Designing a minibinder against a DUF6922 domain-containing protein

The target is a DUF6922 domain-containing protein from Bacteroidota, possibly a single domain of it: MWSDWKERIKLEPKVRHSLLWEYDLTGFDWQYMRALVVERVIERGRDEDYYAMFALYGGIEGVKQIIQDEVLNLSDKDIAFVCTAFNLKKEELKCYIRKQSRQALMHS

The starting binder has 63 residues: QRSPSRYSAEEAQEFLEKAKENIALLKAESGDGADAREFLSRLREIWIEYFDEDFFYLLQEYL

The site centres on a target helix bearing K77, A80, F81 and T84. It is flanked by the target's N-terminal M1 and W2 and by a stretch from V41 to R46. The binder covers this surface mainly with its first two helices.

All structures here are computed, and every effect reflects how a prediction model scores the interface, with nothing measured. Each variant carries one binder mutation and is compared with its parent, the best design up to that point.

1. E38H is predicted to impair binding severely. In the parent, this helix 2 glutamate lies against target K77, whereas the variant cannot be placed reliably on the target. Although no salt bridge is seen, a negative side chain probably suits the neighbouring lysine better than a mostly neutral imidazole does.

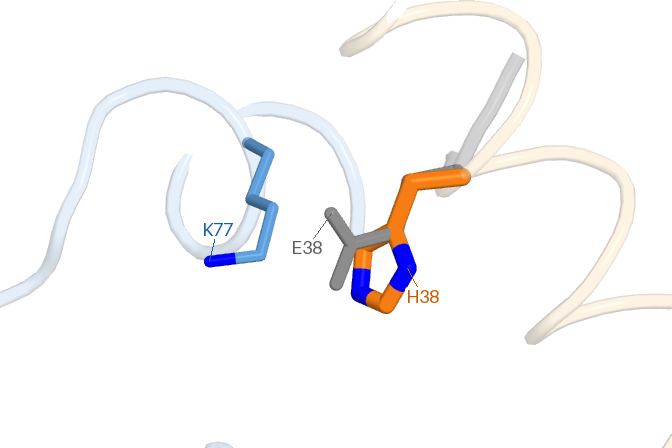
E38H is overlaid on the parent's pose near target K77, with the old side chain gray, the new one orange and target residues blue. Here and below, any dashes link polar atoms that lie close in one sampled model; the text counts only contacts that most of the models share.

2. With E49Q, predicted affinity decreases. Binder E49, on helix 2, has no consistent target partner, yet exchanging its acid for an amide leaves the binding mode uncertain. The contacts do not explain the loss.

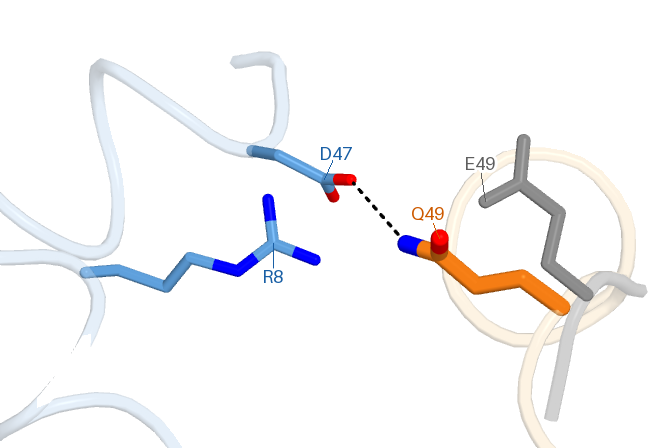
E49Q is shown with target R8 and D47.

3. F39E gives a far poorer predicted binder. The helix 2 phenylalanine covers target A80, F81 and T84 at the centre of the site, and with glutamate no dependable arrangement emerges. The likely cost is twofold: a broad nonpolar contact disappears, and a charge must shed water to enter a largely hydrophobic patch.

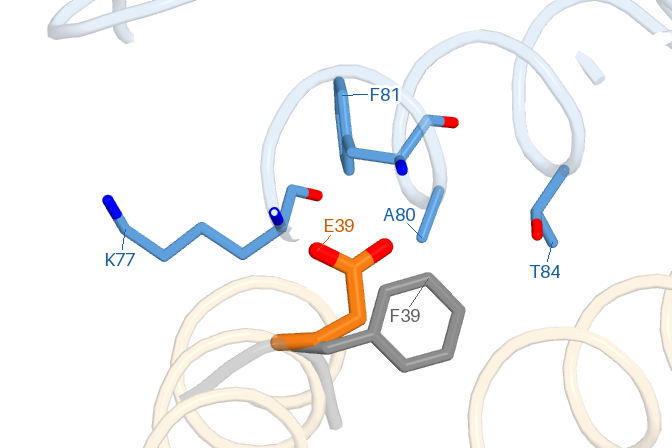
F39E is overlaid on the parent's pose beside target K77, A80, F81 and T84.

4. A19G is predicted to destabilize the complex greatly. Binder A19, in helix 1, only grazes target T84, but without its methyl group the model finds no convincing fit. So small a contact hardly accounts for this. Glycine favors helices much less than alanine does, so the damage may lie in the binder's own structure.

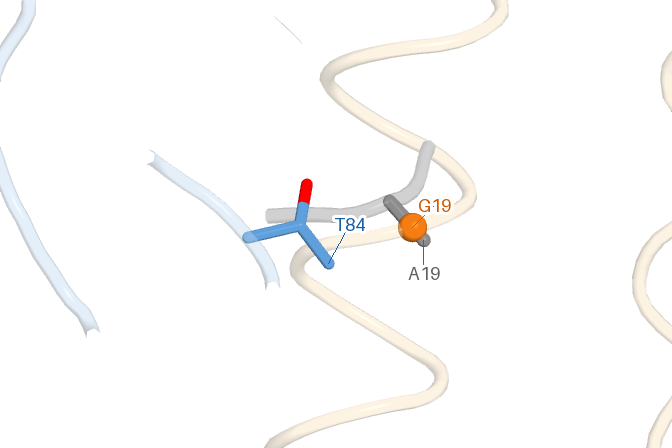
A19G is shown next to target T84.

5. I46Y is markedly inferior by the score. The helix 2 isoleucine nestles against target W2 and F81, while the tyrosine variant has no well-defined position on the target. The space between these aromatic residues may suit a compact aliphatic group better than a long, rigid ring.

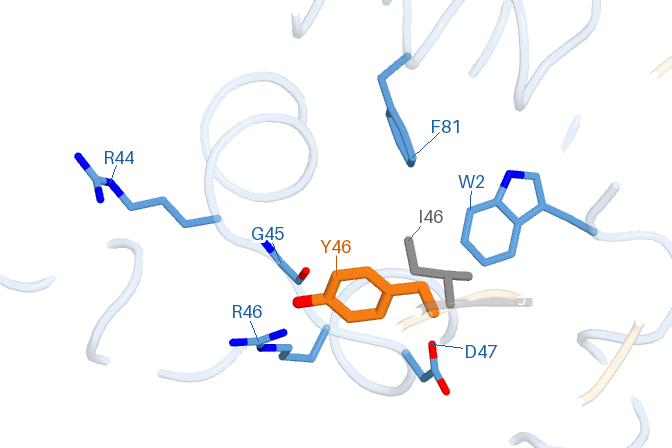
I46Y is overlaid on the parent's pose among target W2, R44, G45, R46, D47 and F81.

6. Predicted affinity falls sharply with L43V. Binder L43, on helix 2, rests against target F81 and T84, and the variant's docking is unresolved. Valine is still hydrophobic, but it is shorter and branches next to the backbone, so it probably cannot fill the same space.

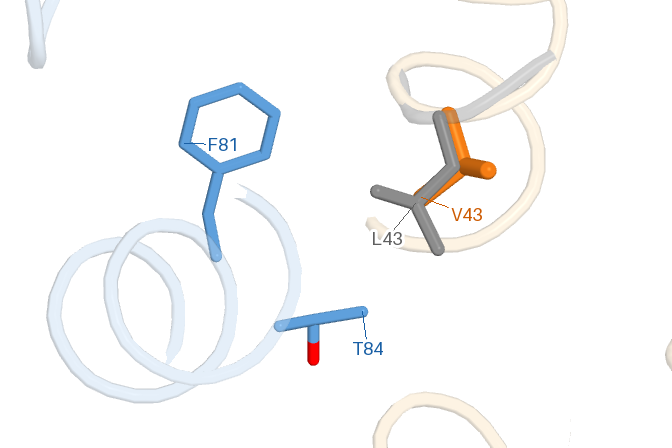
L43V is overlaid on the parent's pose beside target F81 and T84.

7. K18R is predicted to improve binding. The helix 1 lysine touches target T84 and N87 and hydrogen-bonds to the backbone of L88. Arginine keeps both contacts but bonds to the backbone of T84 instead. Its guanidinium group may be better placed to engage a carbonyl near the end of the target helix. Other contacts shift too: binder R6 meets target R8, and binder R42 gains contact with target R44 while losing a salt bridge to D78. The gain may therefore not be purely local. This variant becomes the parent.

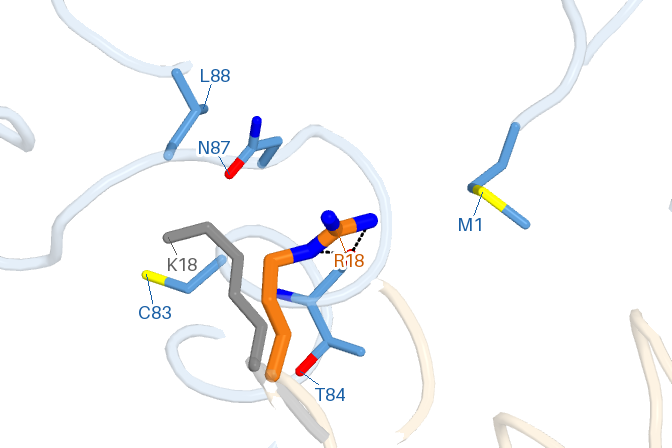
K18R is shown with target M1, C83, T84, N87 and L88.

8. E45Y yields a poorer predicted binder. The helix 2 glutamate forms a salt bridge with target R46, which tyrosine replaces with a hydrogen bond. Nearby, binder R42 loses its hold on target R44 and the G45 backbone. A neutral hydrogen bond seems an incomplete substitute for the charge pair.

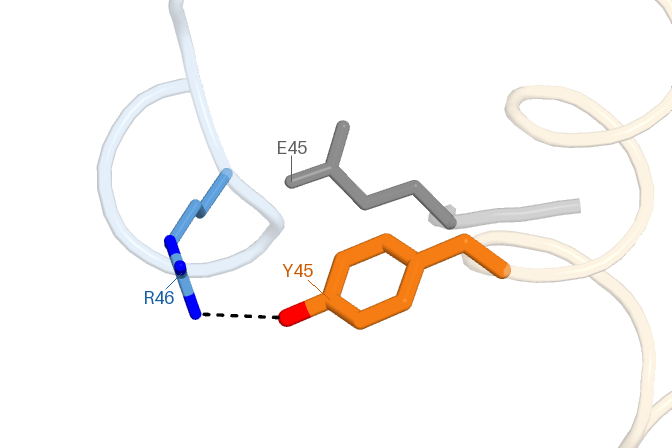
E45Y is shown beside target R46.

9. L43Q is predicted to impair binding heavily. Leucine's contacts with target F81 and T84 give way to an ill-defined complex. Glutamine is long enough, but it brings a polar amide to a nonpolar surface. Taken with L43V, this suggests that the position needs both leucine's shape and its hydrophobicity.

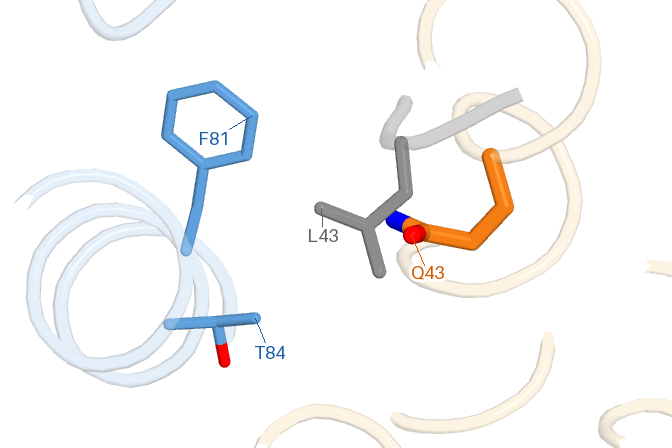
L43Q is overlaid on the parent's pose near target F81 and T84.

10. By the score, E45W is far inferior. The acid that pairs with target R46 is gone, and the model cannot settle on a binding mode. Like tyrosine, tryptophan is uncharged, and it is also bulkier and lacks the hydroxyl, which may explain why it fares worse.

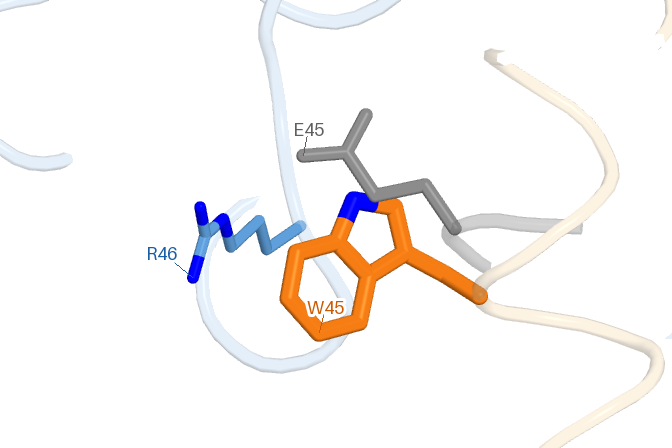
E45W is overlaid on the parent's pose next to target R46.

11. N22D causes a large decrease in predicted affinity. The helix 1 asparagine contacts target A80 and hydrogen-bonds to T84, whereas the aspartate variant lacks a reliable placement. The two side chains are almost the same size, so the probable problem is a negative charge against this uncharged surface.

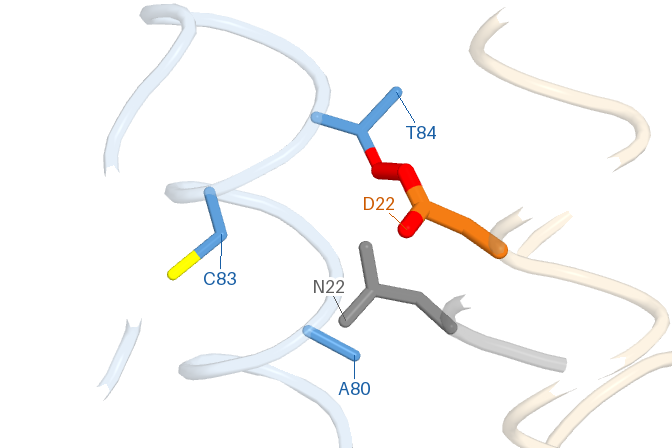
N22D is shown with target A80, C83 and T84.

12. N22Q is predicted to stabilize the complex. Glutamine gives up the hydrogen bond to target T84, keeps the A80 contact and extends to C83. That hydrogen bond is thus dispensable, and a neutral side chain with more reach appears to fit better. Elsewhere, binder R6 gains a hydrogen bond to target Y51 and binder Y50 meets target D47, while binder I46 loses contact with target W2. The parent now carries K18R+N22Q.

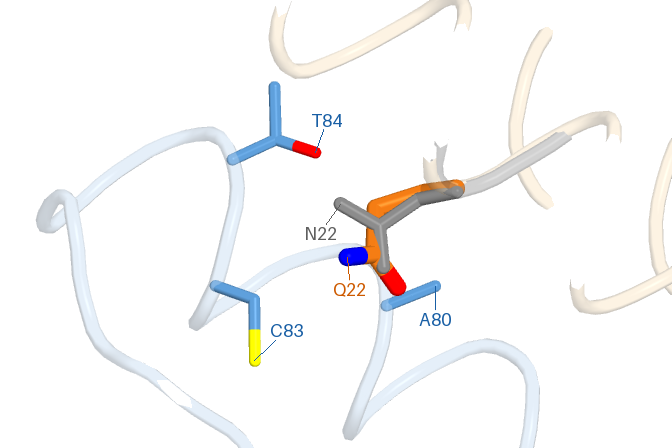
N22Q is shown with target A80, C83 and T84.

13. I46W makes a much poorer predicted binder. In this parent, isoleucine touches target Y50 and F81, and tryptophan adds M1 and W2. However, binder R42 loses its backbone hydrogen bonds to target V41 and G45 and its contact with R44, although it regains the D78 salt bridge. As with tyrosine, the ring is probably too large, and here its extra contacts seem to come at a neighbour's expense.

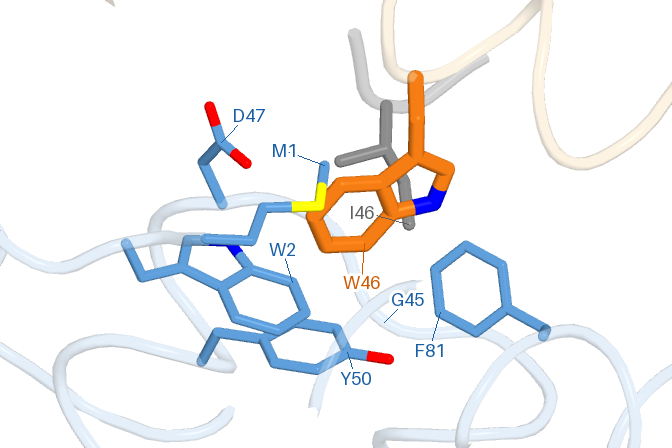
I46W is shown among target M1, W2, G45, D47, Y50 and F81.

14. Predicted affinity decreases with R42Y. The helix 2 arginine hydrogen-bonds to the backbone of target V41, I42 and G45 and lies against R44 and F81. Tyrosine bonds to the I42 and E43 backbone and touches K77 and F81. Binder F15, F39 and L43 all lose contact with target T84, though binder W47 gains it. Arginine's multiple donors probably suit this cluster of carbonyls better than one hydroxyl, and the ring seems to shift the central packing.

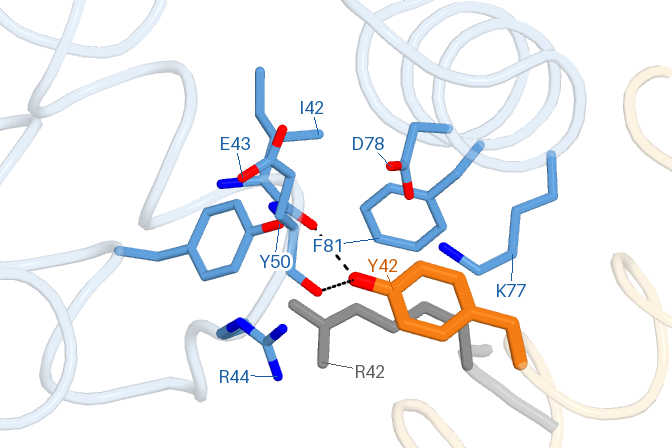
R42Y is shown with target I42, E43, R44, Y50, K77, D78 and F81.

15. R18Q is predicted to impair binding. Glutamine still touches target T84 and forms a hydrogen bond to N87, but the bond to the T84 backbone is lost. Binder Q22 also slips away from target C83, and binder R6 from target Y51. Since arginine outperforms both lysine and glutamine, its reach and guanidinium group together appear to matter.

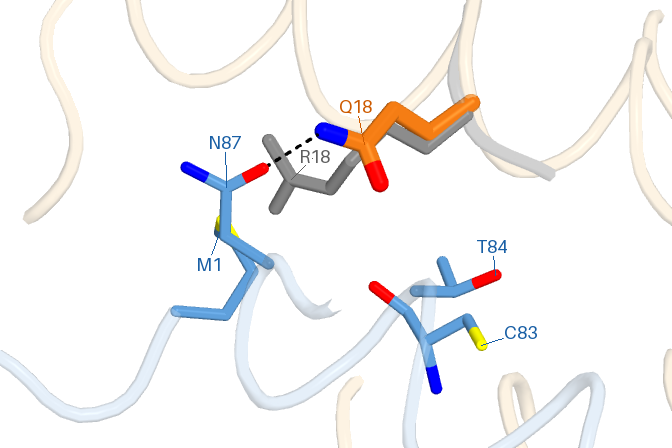
R18Q is shown with target M1, C83, T84 and N87.

16. Y57N is superior by the score. Neither side chain at this helix 3 position makes lasting contact with the target. In the variant, binder R6 touches target R8 and binder Y7 hydrogen-bonds to the target M1 backbone, while binder I46 loses contact with target Y50. The effect is presumably indirect, and the contacts do not reveal its cause. The parent becomes K18R+N22Q+Y57N.

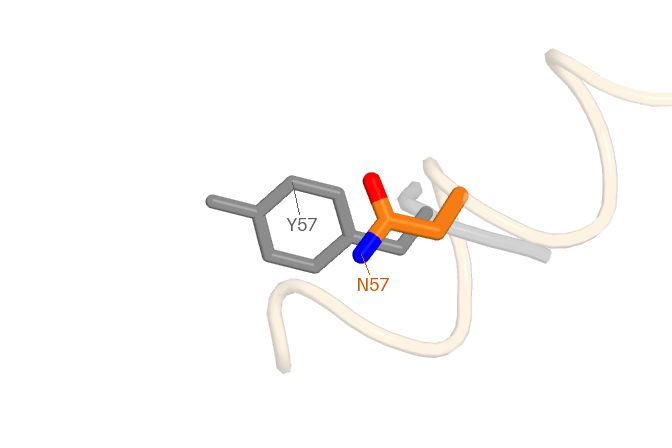
Y57N is shown with no target residue close enough to draw.

17. E45S is predicted to destabilize the complex substantially. Glutamate both lies against target R46 and forms a salt bridge with it, whereas serine makes no persistent target contact. Binder R6 also loses its links to target D47 and Y51, and new contacts near the target's N-terminus do not compensate. Small and large neutral replacements all fare worse here, which points to the charge pair as the important feature.

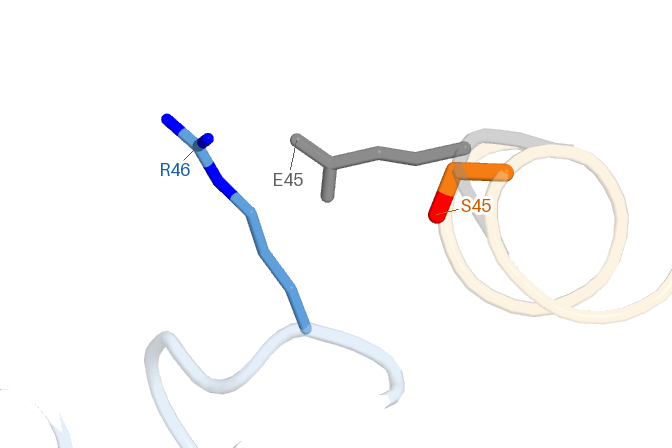
E45S is shown beside target R46.

The best design overall is K18R+N22Q+Y57N, a far better predicted binder than the start, with a confidently modelled interface: QRSPSRYSAEEAQEFLERAKEQIALLKAESGDGADAREFLSRLREIWIEYFDEDFFNLLQEYL

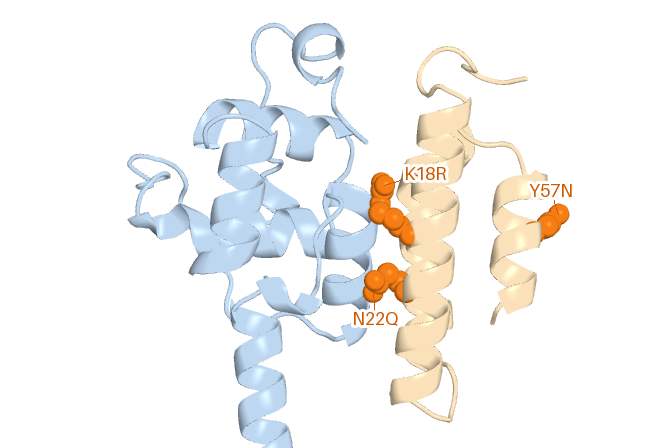
The final complex is shown with the target pale blue, the binder pale orange and the side chains that differ from the start as orange spheres.

For this target, the predictions favor a closely fitted hydrophobic centre. Binder F39 and L43 cover the patch around target F81 and T84, with the compact I46 beside F81. Polar residues at 39 or 43, valine at 43 and aromatic rings at 46 all carry large predicted penalties. Binder Y7, F15, W47 and F51 gather around target M1, although their importance is untested.

Around this centre, the predictions favor specific polar partners. Binder positions 18 and 42 prefer arginine, which hydrogen-bonds to the target backbone. Position 22 prefers a neutral glutamine reaching target A80 and C83, and an acid there is best avoided. Glutamate is favored at 45, opposite target R46, and at 38, beside target K77. Residues with little or no target contact also count: the predictions favor alanine over glycine at 19, glutamate over glutamine at 49, and asparagine over tyrosine at 57.